# A minibinder against an Actinomycetes flavoprotein domain-containing protein

The binder covers a largely hydrophobic surface of a flavoprotein domain-containing protein from Actinomycetes, where helices flank a β-sheet with an open edge.

Target sequence: MLYPVVCAAPPARHIDELVEFLHQAGWCICVIPTPRAASWIDHHVLEQRTGYPIRHDHRLPGDPDSLPRADAVAVVPATFNTINKWAAGISDTFALGILNEAIGLEIPVVVRHHTSLGSRVVQAVARSL

Starting binder, 63 residues: NDDEEEKEDILITSKVILELLEYGLELKRKREKGAPRVFIFDKEDAKKIMKDPSYKKKVAINV

The predicted pose of the binder on its target:
Amino acid sequence: MLYPVVCAAPPARHIDELVEFLHQAGWCICVIPTPRAASWIDHHVLEQRTGYPIRHDHRLPGDPDSLPRADAVAVVPATFNTINKWAAGISDTFALGILNEAIGLEIPVVVRHHTSLGSRVVQAVARSL
Amino acid sequence: NDDEEEKEDILITSKVILELLEYGLELKRKREKGAPRVFIFDKEDAKKIMKDPSYKKKVAINV
């Protein structure tokens, strides 16, 4: 099971292509957009292709109690705002809660950042995790 | 409006994500001490990893 965390940057418009590729490679997928990214993606298409609801807020009354546990997390695209909040331990969105939990579970987290900064700068911020 | 470049970028991104996911899971399965769990890359790193898979070690961070 993979949780793609989707932030609000231009590649989010093509996340369905990434989902299809990783699904064909054998991953079960549940897409987790940030609140801002939720309007950038096609919820109906992604729910049909994955078989899971799009989760961007805390569970509502009447929702299923559980998603399958993730074996890995991908952040694609990742914004600097999300990386900074994650590094600071902020957990004010469902997506950040997933990211902070992934660190504690010691599961792989793969981040494709979409910033104007070089990866060395972004990695330096993330080392405070 | 050239979707072709964006589609090529997402395809390369998807391949690199798959490579790094498999690498991270392999390290976890082997229970290596200090094994990195977080990998951070951009477009330029993705190009380097596609040319030289050993570059994936350069995008790993210890947490």

The binder's first helix lies across target L18, F21, W27 and V110, while its strand pairs with the target backbone from V109 to H113. Its tail reaches target A126 and L129. All structures and binding outcomes here are computed, not measured. Each design is compared with the parent sequence, meaning the best so far, and residues belong to the binder unless identified as the target's.

## Design 1: I10V

Applied to the parent sequence, I10V is predicted to be binding-neutral. Valine is one carbon smaller, yet it still reaches target H14, E17 and L18 from the first helix, so the extra carbon appears dispensable. The parent keeps I10.

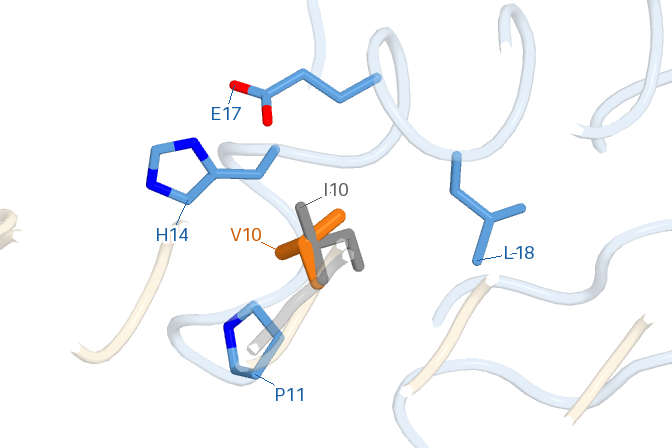
I10V beside target P11, H14, E17 and L18, with the old side chain gray, the new one orange and target residues blue. Only one of the repeated predictions is pictured each time, with dashes for its possible hydrogen bonds; the text goes by what most predictions agree on, which may be fewer bonds.

## Design 2: S14F+R37H

For the S14F+R37H variant, the modelled interface binds no differently. In the first helix, F14 adds target E17 and L18 to serine's contact with target F21, while D9 loses its salt bridge to target R112. In the loop before the strand, H37 stays against target E106 and I107 but lacks arginine's hydrogen bond to the target E106 backbone. Gains and losses may cancel, and neither mutation is kept.

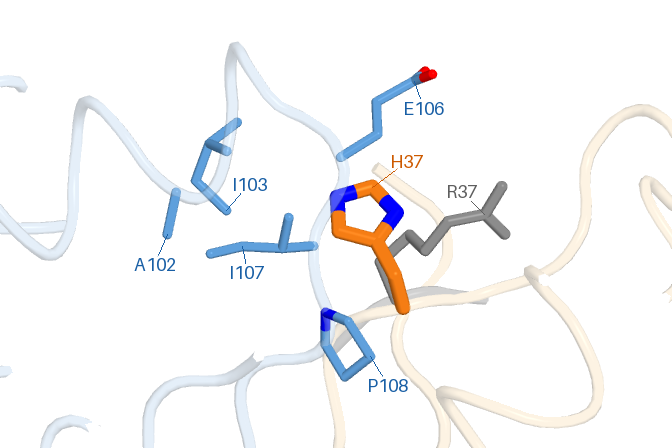
R37H with target A102, I103, E106, I107 and P108.

## Design 3: S14H+D45E

Following S14H+D45E, the binder is expected to bind as strongly as before. Histidine spans target E17, L18 and F21, as phenylalanine does, and the D9 salt bridge again disappears. In the second helix, the longer E45 gives up the hydrogen bond to target S119 and only grazes target L117. The parent is unchanged.

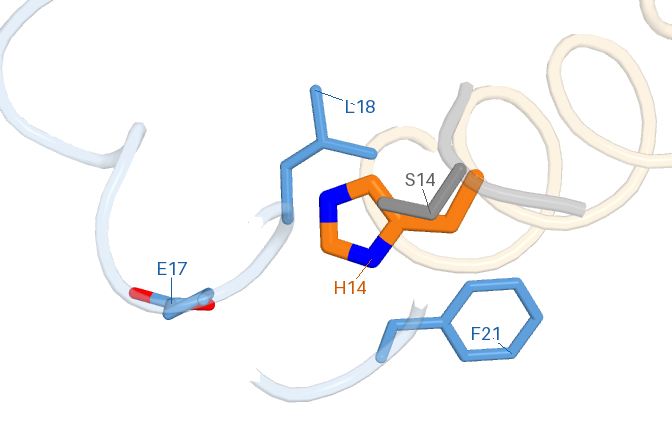
S14H with target E17, L18 and F21.

## Design 4: D45P

Should D45P be made, recognition of the target is predicted to deteriorate. Proline loses the hydrogen bond to target S119, and nearby I40 and D42 part from target Q123 and H113, respectively, although new contacts form close by. Since design 3 tolerates losing the same bond at position 45, the likelier cause is proline's rigid backbone disturbing the second helix and adjoining strand. D45 stays.

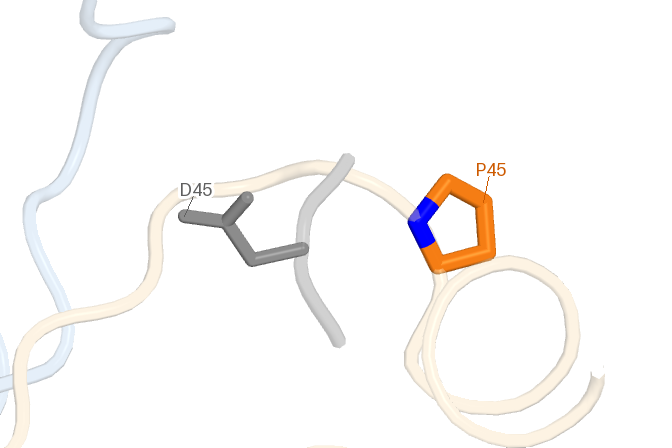
D45P, with the old binder laid onto the new pose and no target residue near enough to draw.

## Design 5: F39V

Introducing F39V into the binder decreases its computed affinity. This strand residue retains its backbone hydrogen bonds to target V109 and V111, but the smaller side chain no longer reaches target V110. D42 and D45 also lose hydrogen bonds to target S119. The ring may help seat the strand and what follows it, and F39 is retained.

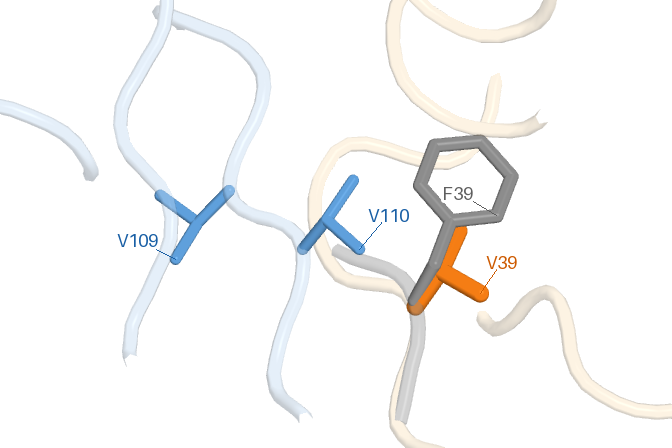
F39V with target V109 and V110.

## Design 6: K7R

In the parent sequence, K7R is modelled as neutral for binding. Lysine only brushes target E17 from the first helix, whereas arginine forms a salt bridge with it. Competition from water may make that pairing worth little. K7 remains.

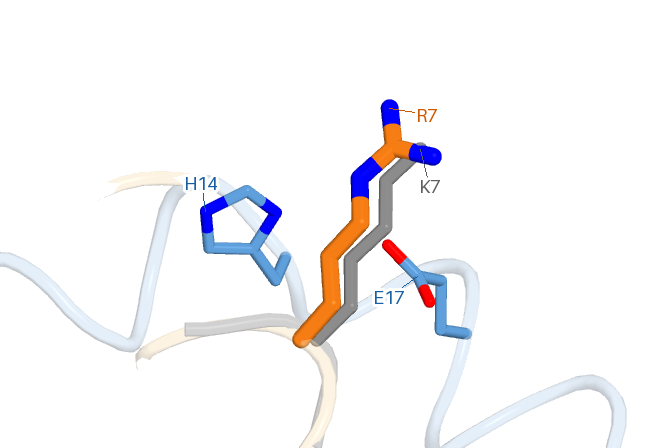
K7R with target H14 and E17.

## Design 7: D3E

The D3E variant is predicted to bind no differently. Both acids merely skim target H14 from the start of the first helix, so the added length finds no new partner. Far away, V63 picks up target I103 without evident benefit. The mutation is not kept.

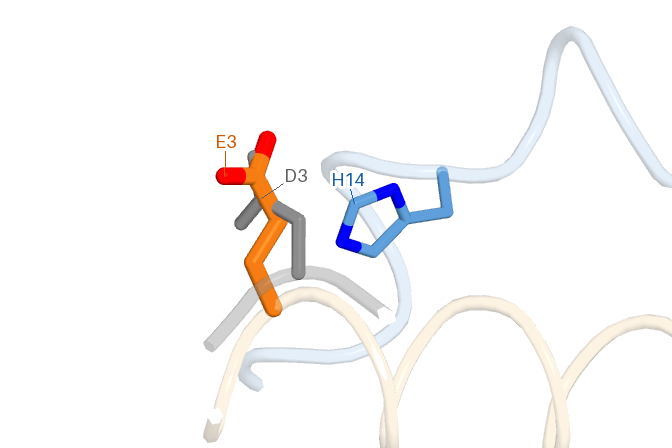
D3E beside target H14.

## Design 8: K7E+E32I

After K7E+E32I, modelled binding is as strong as before. Position 7 hardly meets target E17 with either charge, and loop position 32 has no lasting target contact as glutamate or isoleucine. D42 trades target H113 and S119 for target S116. Both mutated sites appear peripheral, and the parent stands.

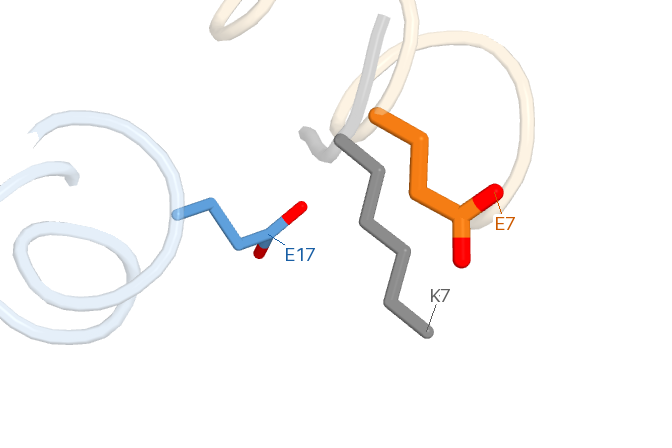
K7E beside target E17.

## Design 9: S14K+R37F

With S14K+R37F, recognition of the target is predicted to improve. F37 gives up the hydrogen bond to the target E106 backbone but adds target I103 to its contacts with target E106 and I107, preserving the backbone pairing with target V109. K14 rests against target F21, as serine does, while L11 and K15 lose touch with that ring.

An aromatic side chain plausibly suits the two target isoleucines better than a charged one, though this design cannot apportion credit between the mutations. Both enter the parent sequence.

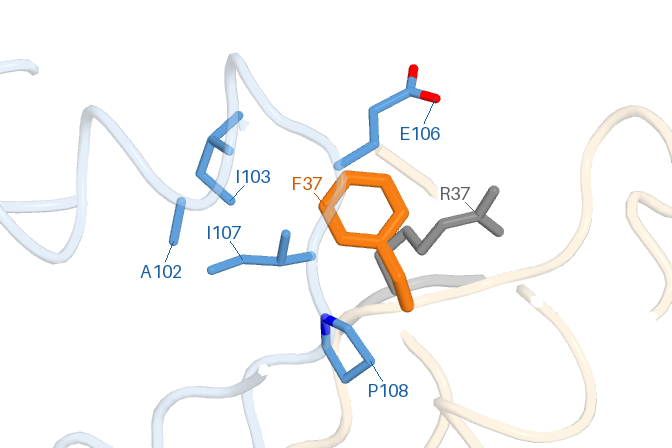
R37F with target A102, I103, E106, I107 and P108.

## Design 10: K14Y+V63Y

Introducing K14Y+V63Y lowers the predicted affinity. Y14 extends beyond target F21 to target E17 and L18 and hydrogen-bonds to the target H14 backbone. At the C-terminus, Y63 touches target I103 as well as target L129. However, the first helix loses the links from E6 to target H14, D9 to target R112 and L18 to target L22. Tyrosine at 14 may displace the helix, but either mutation could be responsible, and neither is kept.

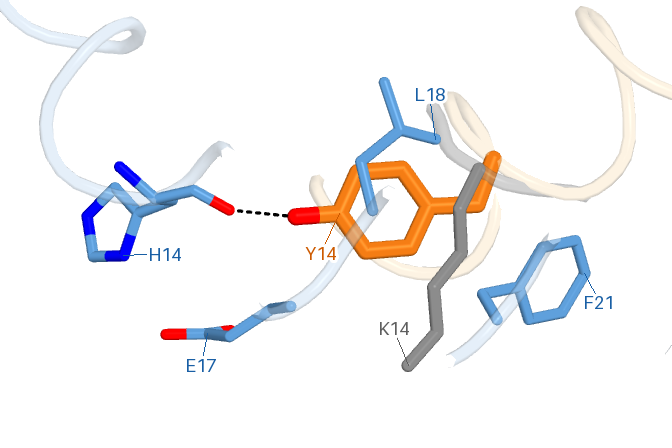
K14Y with target H14, E17, L18 and F21.

## Design 11: F37R+K43E

Applied to the parent sequence, F37R+K43E is predicted to disfavor binding. Arginine regains its hydrogen bond to the target E106 backbone but leaves target I103 and I107. Position 43, in the second helix, has only glancing contact with target R112 either way. Lost hydrophobic packing is the visible explanation, although the charge reversal may contribute. The parent keeps F37 and K43.

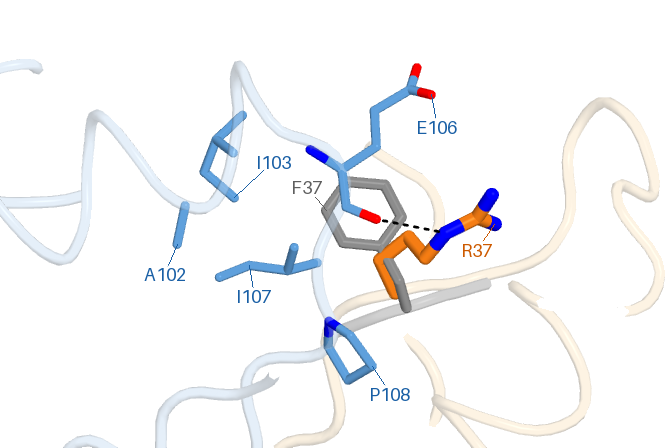
F37R with target A102, I103, E106, I107 and P108.

## Design 12: L21F

For the L21F variant, the modelled interface binds worse. From the first helix, leucine fits among target L2, W27 and V110. Phenylalanine leaves target W27 and reaches target A72, V73, A74 and P108, while binder L18 loses target L22. The larger ring touches more of the target but probably spoils the helix's fit. L21 stays.

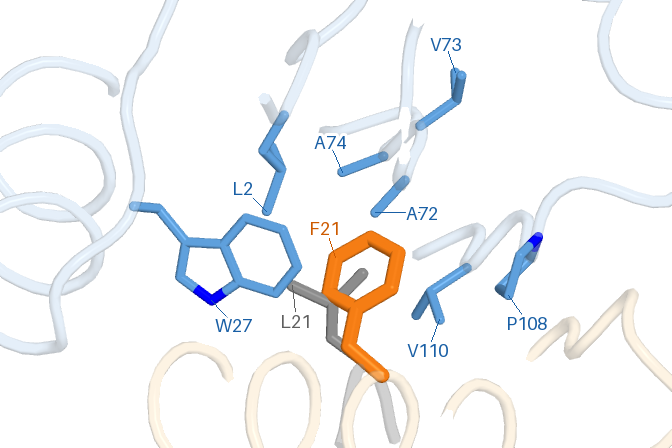
L21F among target L2, W27, A72, V73, A74, P108 and V110.

## Design 13: K28N

Following K28N, the binder is expected to hold the target as strongly as before. Lysine, late in the first helix, only skirts target residues L105 to P108. The shorter, neutral asparagine does much the same without reaching target L105, suggesting that the charge matters little. The parent is unchanged.

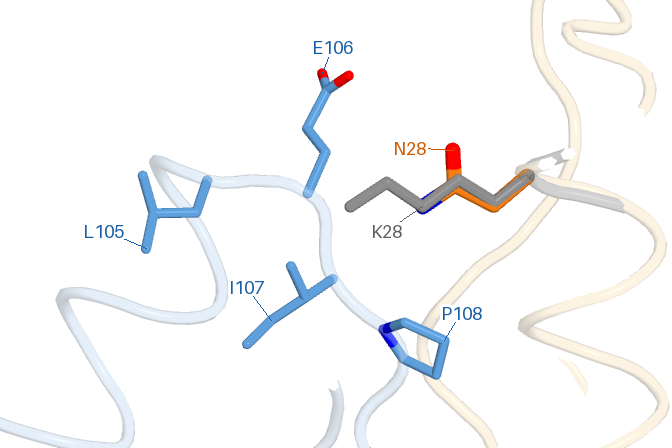
K28N with target L105, E106, I107 and P108.

## Design 14: F37Y

Should F37Y be made, predicted recognition continues unaltered. Tyrosine preserves the contacts with target I103, E106 and I107 and adds a hydrogen bond to the target I103 backbone. That bond may only repay the cost of taking the hydroxyl out of water. F37 remains.

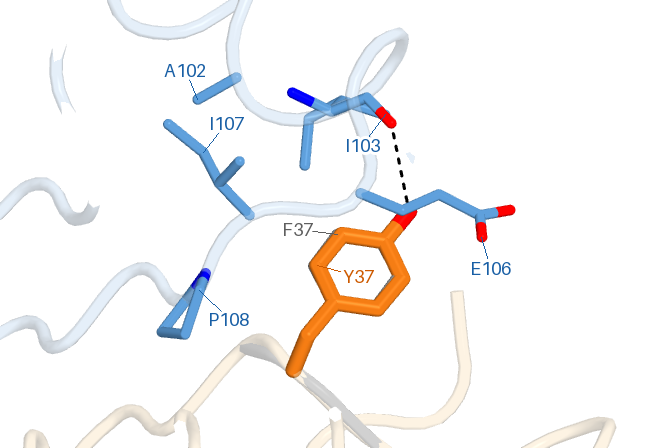
F37Y with target A102, I103, E106, I107 and P108.

## Design 15: D2L

Introducing D2L into the binder increases its predicted affinity. Neither residue makes a persistent target contact from the start of the first helix, and elsewhere D42 loses its contacts with target S116 and L117. The contacts do not explain the gain. D2L joins the parent sequence.

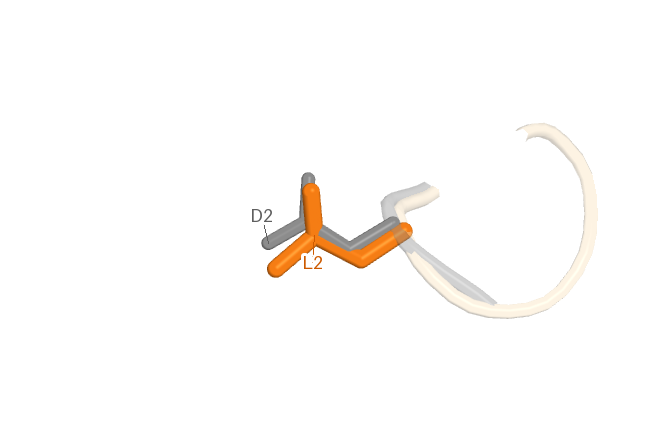
D2L, with no target residue near enough to draw.

## Design 16: K14Y+F37R

In the parent sequence, K14Y+F37R is computed to disfavor binding. Y14 again adds target E17, L18 and a hydrogen bond to the target H14 backbone, while D9 loses its salt bridge and I10 leaves target H14 and E17. R37 gives up target I103 and I107. Both changes echo designs 10 and 11, so either may contribute, and neither is carried forward.

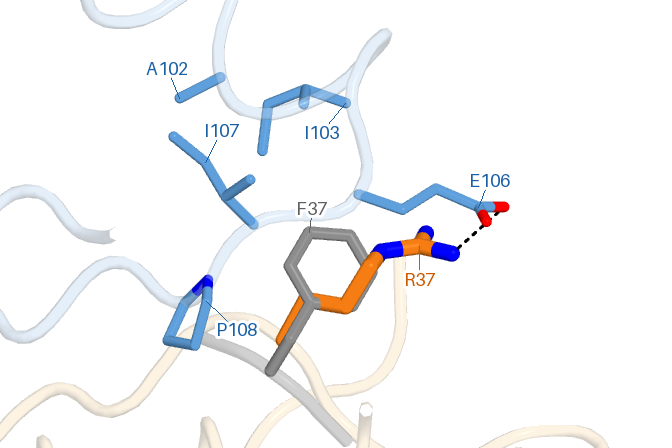
F37R beside target A102, I103, E106, I107 and P108.

## Design 17: I10L+K43M

The I10L+K43M variant is predicted to bind no differently. L10 keeps target E17 but loses target H14, and methionine, like lysine, only brushes target R112. D9 and T13 also lose contacts with target R112, suggesting some slack in this region. The parent stands.

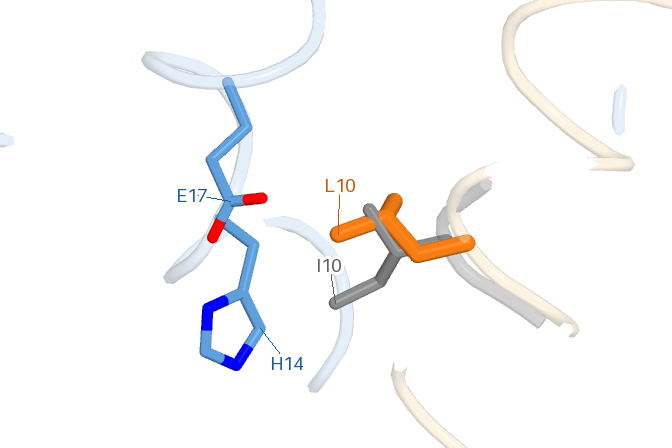
I10L with target H14 and E17.

## Design 18: K7R+I17V

After K7R+I17V, computed binding is as strong as before. Here R7 finds no stable partner on the target. In the middle of the first helix, V17 keeps target L18 but falls short of target V76, an apparently tolerable loss. Neither mutation is kept.

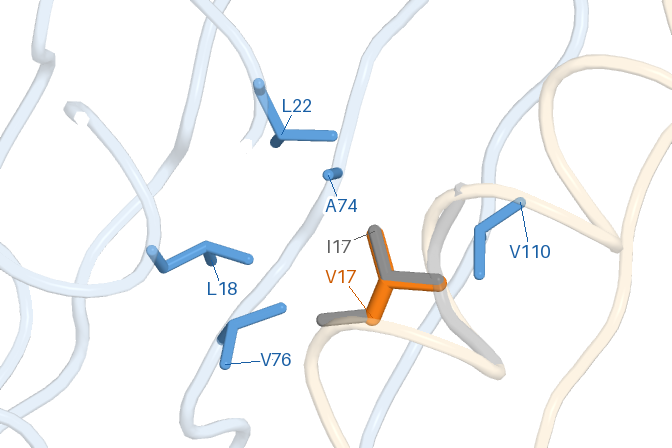
I17V with target L18, L22, A74, V76 and V110.

## What this target wants from a binder

The best design overall is D2L+S14K+R37F, which has a confidently modelled interface and is predicted to bind better than the starting binder.

Final sequence: NLDEEEKEDILITKKVILELLEYGLELKRKREKGAPFVFIFDKEDAKKIMKDPSYKKKVAINV

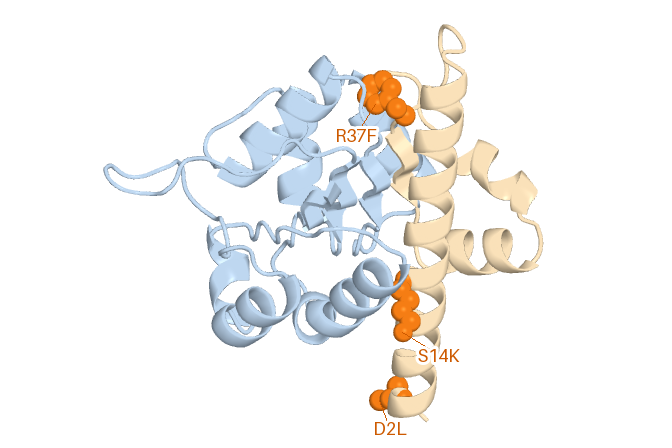
The whole final complex, with the target pale blue, the binder pale orange and side chains that differ from the start as orange spheres.

The predictions favor a helix with an aliphatic face, formed by I17, L18, L20, L21 and L25, covering the patch around target F21, W27 and V110. Beside it, F37, F39 and F41 pair their backbones with the target's sheet edge, and I61 and V63 add hydrophobic contacts from the tail.

Position 37 appears best served by phenylalanine or tyrosine against target I103 and I107, although every comparison with arginine includes a second mutation. Lysine at 14 is supported only together with F37, and leucine at 2 is favored for reasons the interface does not reveal. Positions 3, 7, 10, 17, 28 and 32 tolerate the substitutions tried.

The predictions argue against phenylalanine at 21, valine at 39 and proline at 45, and less certainly against tyrosine at 14 and arginine at 37. An added salt bridge at 7 or hydrogen bond at 37 brings no computed gain, so the models favor preserving hydrophobic fit and strand pairing over adding polar contacts.